Biochemist: The target is a eukaryotic NAD(+) diphosphatase, possibly just one domain of it: MAQWKKTHHYCSNCGATQTPMQGGSCLQCSVCKSLSWPRQDPSIIVLVTSRDGNKALLARSHRHPPKVHTALAGFVEAGETFERAVLREAWEETGVQVDLESVKYLASQPWPFPRSTMIGFRATADHTKPMNIDHNELVDALWFSKEDNLTLPVLIPPKGVLARRLIDNWLEDAT

The starting design is a 71-residue minibinder: HETIEELEKEVRYFKAWIRREYQLYKDNYPTDLPDEGRKRYERWFLKYLKRVVPWAREQIRLLKAEIKRLQ

How does it sit on the target?

Structural biologist: It has two helices joined by a loop, but it cannot be placed on the target with any certainty. All the structures and changes in binding we discuss are predictions rather than measurements.

Biochemist: What does T31S, in the binder's loop, do?

Structural biologist: Without a reliable pose, T31 has no partners to name. The variant ranks about level with the parent sequence, our best design so far, and is set aside. S31 makes no consistent contact with the target.

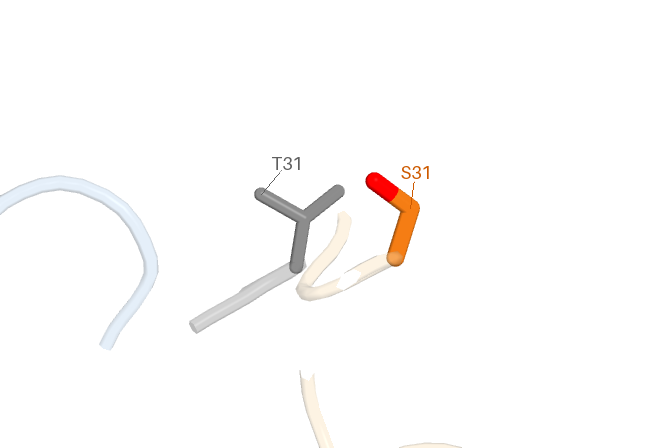
T31S, with the earlier binder superimposed on the new pose, the old side chain gray and the new one orange; target residues, otherwise blue, are too distant to appear. The close-ups each come from a single predicted structure, whose polar contacts are dashed; some don't hold up in repeat predictions, and the text doesn't count them.

Biochemist: And W55M, in the second helix?

Structural biologist: The contacts of W55 are equally uncertain. Predicted affinity decreases, so tryptophan stays. The pose remains unresolved and offers no explanation.

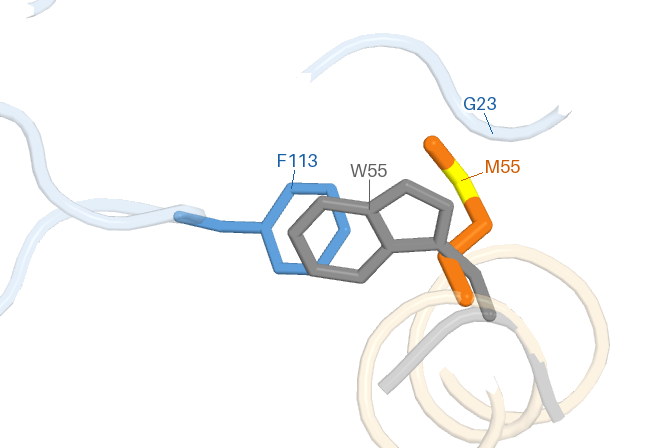
W55M, with the earlier binder superimposed on the new pose and target G23 and F113 drawn.

Biochemist: What about R51I, on the same helix?

Structural biologist: R51 likewise has no assignable partners. This variant ranks far higher and becomes the parent sequence. The binder now has a defined pose, with I51 against target P158 and G160. Proline and glycine offer a ring and exposed backbone, which probably suit a compact hydrophobic side chain better than a long, charged one.

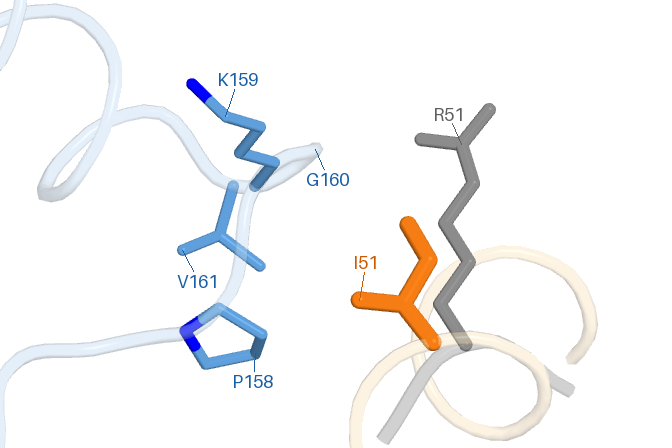
R51I beside target P158, K159, G160 and V161.

Biochemist: Back in the loop, how does P34W fare?

Structural biologist: P34 only grazes target G24, S25 and P38. The ranking hardly moves, and proline stays. W34 rests against those residues and target P20, C26 and L27. Elsewhere, binder W17 hydrogen-bonds to the backbone of target R63, the backbone of binder D32 to target H9, and binder Y41 meets target R115. The contacts don't explain why these additions bring no benefit.

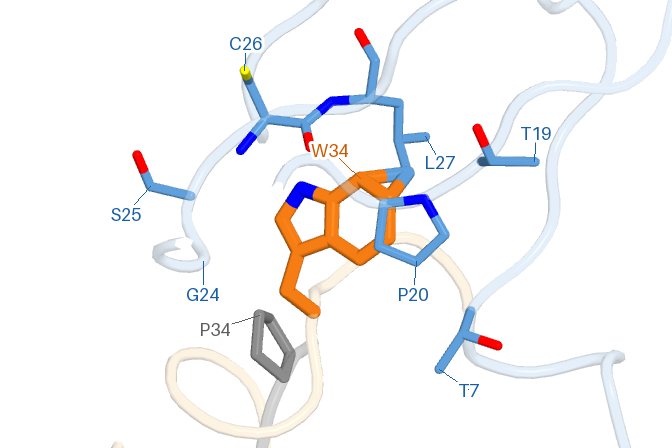
P34W with nearby target residues, including P20, G24, S25, C26 and L27.

Biochemist: E21K reverses a charge on the first helix. What follows?

Structural biologist: E21 has no regular partner in this parent sequence. Predicted affinity is essentially unchanged, and glutamate is retained. K21 finds no partner either, which may be why the reversal matters little.

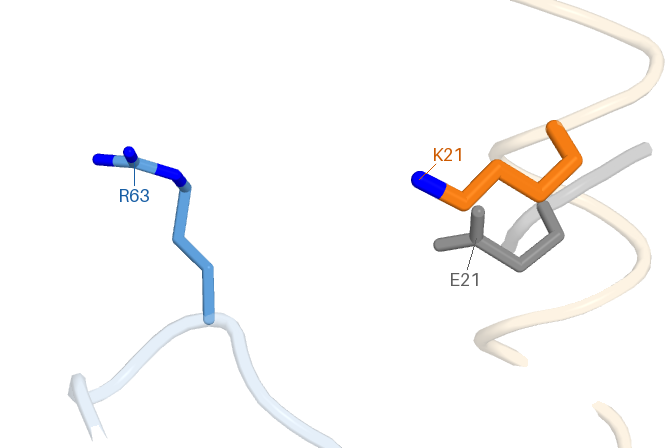
E21K near target R63.

Biochemist: And W17G, a turn away?

Structural biologist: W17 lies against target P65. The variant ranks far worse and is dropped. The binder no longer has a dependable pose. Losing the aromatic ring against proline is a likely cause, though glycine may also destabilize the helix.

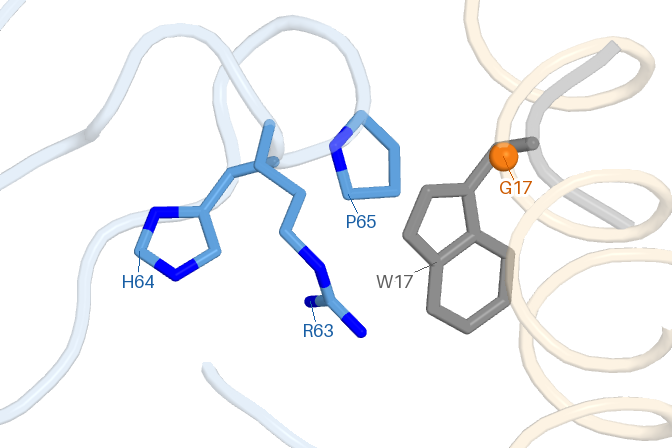
W17G, superimposed on the earlier design's pose, with target R63, H64 and P65.

Biochemist: What happens with I51M?

Structural biologist: I51 touches target P158 and G160. Methionine ranks lower, so isoleucine remains. M51 keeps only G160, although binder V52 picks up target P158, and binder P30 and P34 meet target P114 and P38, respectively. Hydrophobicity alone seems insufficient: branched isoleucine may fit this loop better than flexible methionine or arginine.

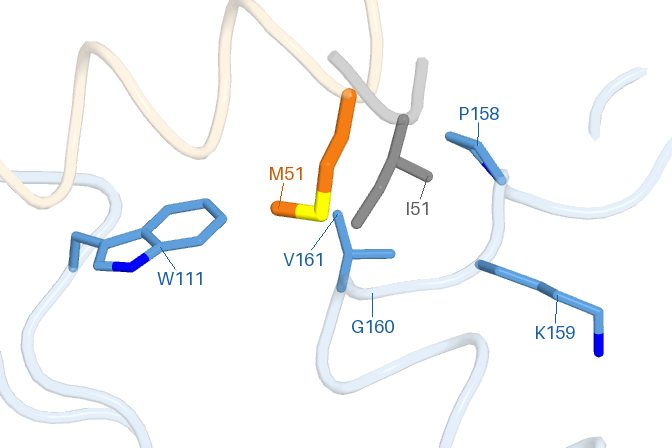
I51M with target W111 and P158 through V161.

Biochemist: How about D32F, in the binder's loop?

Structural biologist: D32 forms a salt bridge with target R115. The mutation decreases predicted affinity and is not kept. F32 instead leans on target W4 and K5, while binder P34 reaches target G23. The new packing apparently fails to repay the lost charge pair.

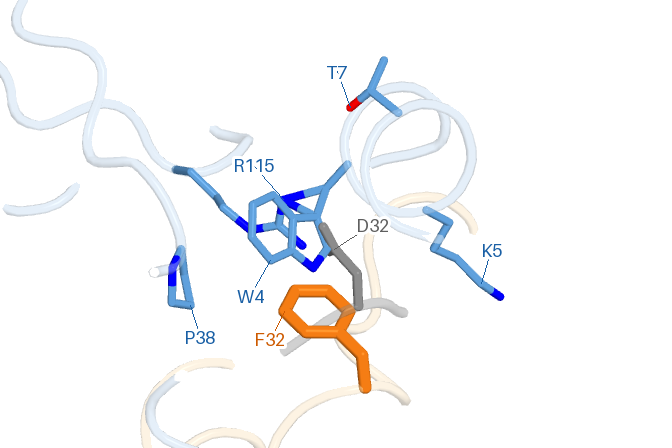
D32F among target W4, K5, T7, P38 and R115.

Biochemist: What does F14W do on the first helix?

Structural biologist: F14 sits against target P65 and P66. Predicted affinity increases, and F14W joins R51I in the parent sequence. W14 keeps both prolines and also reaches target V68, so the larger ring probably covers this nonpolar patch more fully.

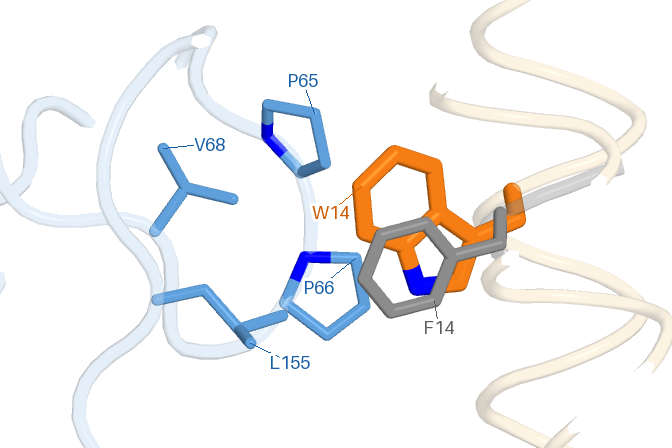
F14W with target P65, P66, V68 and L155.

Biochemist: And Y41W, on the second helix?

Structural biologist: Y41 has no persistent target contact. The variant ranks about the same, so tyrosine stays. W41 settles against target P112 and binder D32 against target H9, but these contacts seem to add little.

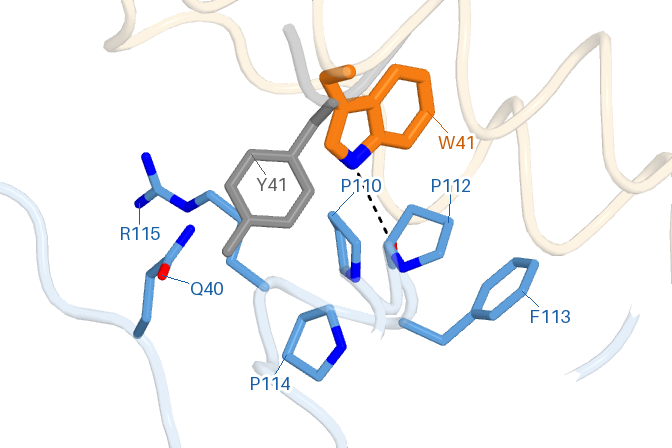
Y41W with target Q40, P110 and P112 through R115.

Biochemist: What about F45W, a turn further along?

Structural biologist: F45 rests on target F113. Predicted affinity holds about steady, and the parent sequence stands. W45 contacts target W111 instead, while binder N28 loses target P114. This may simply trade one aromatic partner for another.

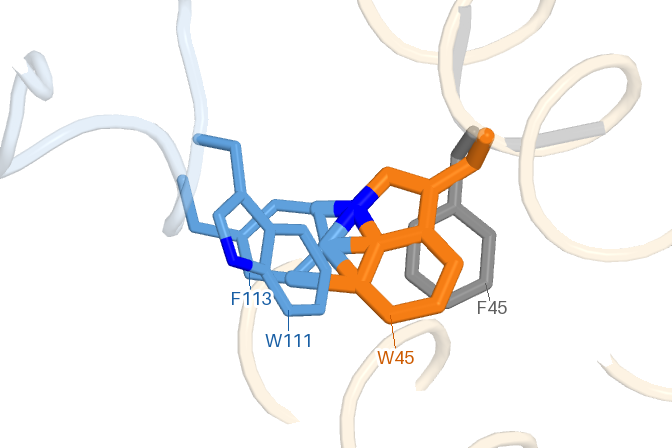
F45W, with the earlier binder superimposed on the new pose and target W111 and F113 drawn.

Biochemist: And F45L at that same position?

Structural biologist: Again we begin with F45 on target F113. Leucine ranks roughly level and is not adopted. L45 touches target P112 and F113, binder L33 shifts from target P38 to R115, and binder N28 loses target P114. Position 45 appears to tolerate hydrophobic side chains of different sizes.

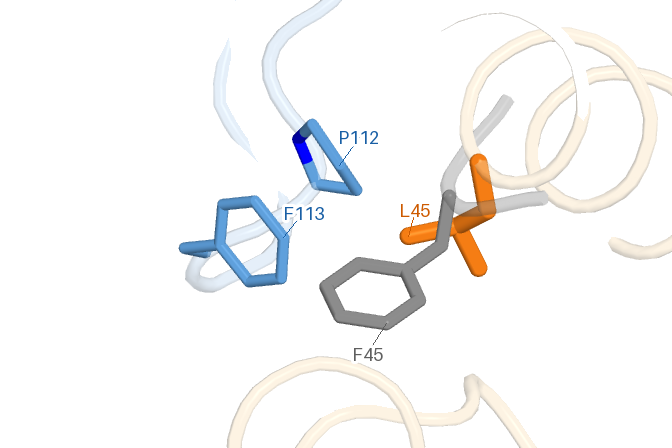
F45L beside target P112 and F113.

Biochemist: How does Y13E, on the first helix, compare?

Structural biologist: Y13 hydrogen-bonds to the backbone of target H62 and H64 and lies against target P65 and P66. The variant ranks better and becomes the parent sequence. E13 retains only the P66 contact, so its own contacts don't explain the gain. A smaller side chain might let the neighboring tryptophans settle, but that is speculation.

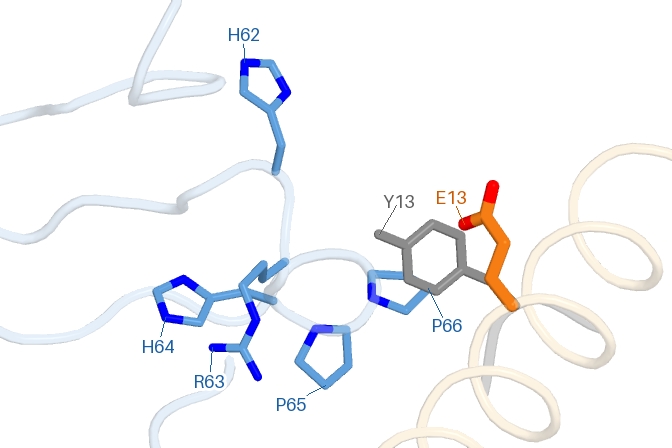
Y13E alongside target H62 through P66.

Biochemist: What does E21Q do in this background?

Structural biologist: Binder E21 now forms a salt bridge with target R63. There is no appreciable change in predicted affinity, and glutamate stays. Q21 has no lasting contact, suggesting that the bridge contributes little, as is common for charge pairs exposed to water.

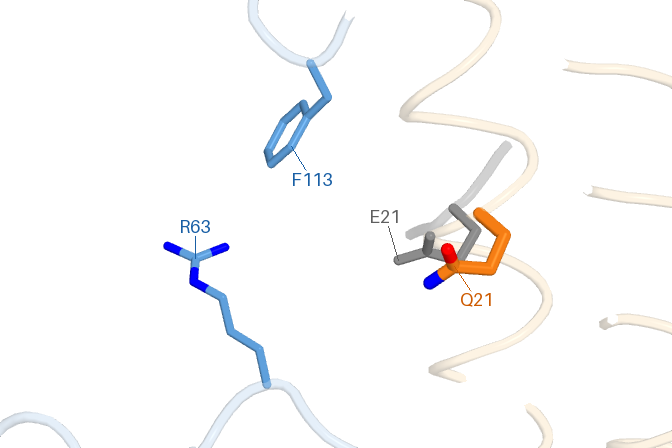
E21Q with target R63 and F113.

Biochemist: And Y41W, with Y13E present?

Structural biologist: Here Y41 just brushes target P112. The variant ranks much like the parent sequence and is left out. W41 only skims target P112, P114 and R115, consistent with a position at the edge of the interface.

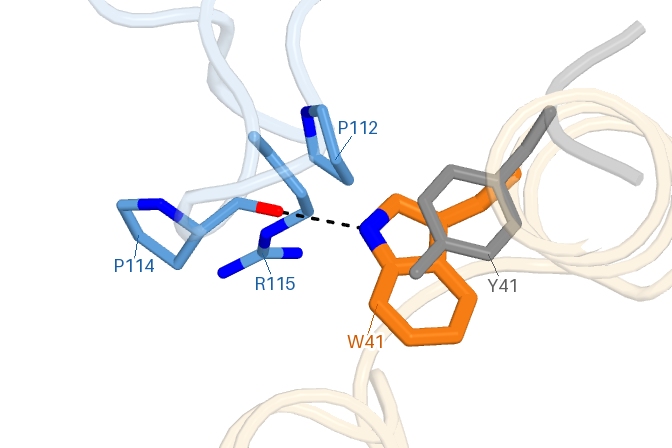
Y41W near target P112, P114 and R115.

Biochemist: Which design ranks highest overall?

Structural biologist: The one carrying Y13E, F14W and R51I: HETIEELEKEVREWKAWIRREYQLYKDNYPTDLPDEGRKRYERWFLKYLKIVVPWAREQIRLLKAEIKRLQ

It ranks far better than the start, and its interface is predicted with confidence.

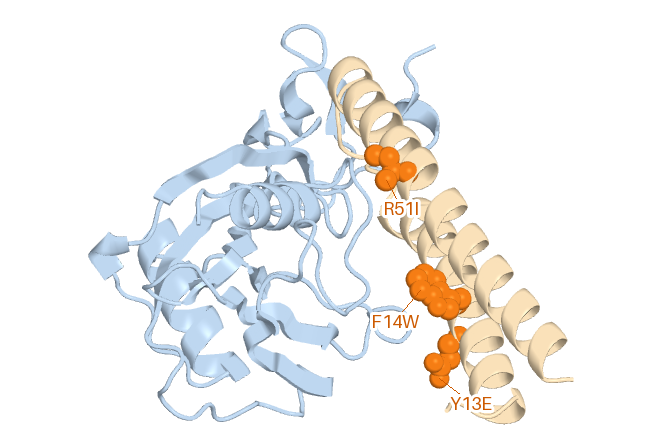
The whole final complex, with the target pale blue, the binder pale orange and the side chains from Y13E, F14W and R51I as orange spheres.

Biochemist: So what does this target want from a binder?

Structural biologist: The predictions favor well-fitted hydrophobic side chains on its proline-rich loops. On the binder's first helix, that means W17 on target P65 and W14 across target P65, P66 and V68, with glutamate preferred to tyrosine at position 13. On the second, it means branched I51 on target P158 and G160, and W55 on target V68 and P158. Binder L24, W44 and Y48 extend the packing to target F113, P110 and W111, respectively, though no variant tests them.

Among the charges, the predictions favor keeping binder D32 opposite target R115, while binder E21's bridge to target R63 looks dispensable. Binder E2 and E10 both pair with target K67, but their contribution is untested.

The predictions disfavor glycine at binder position 17, arginine or methionine at 51, methionine at 55 and phenylalanine at 32. Extra bulk at 34, 41 or 45 brings no predicted gain, even where it adds contacts.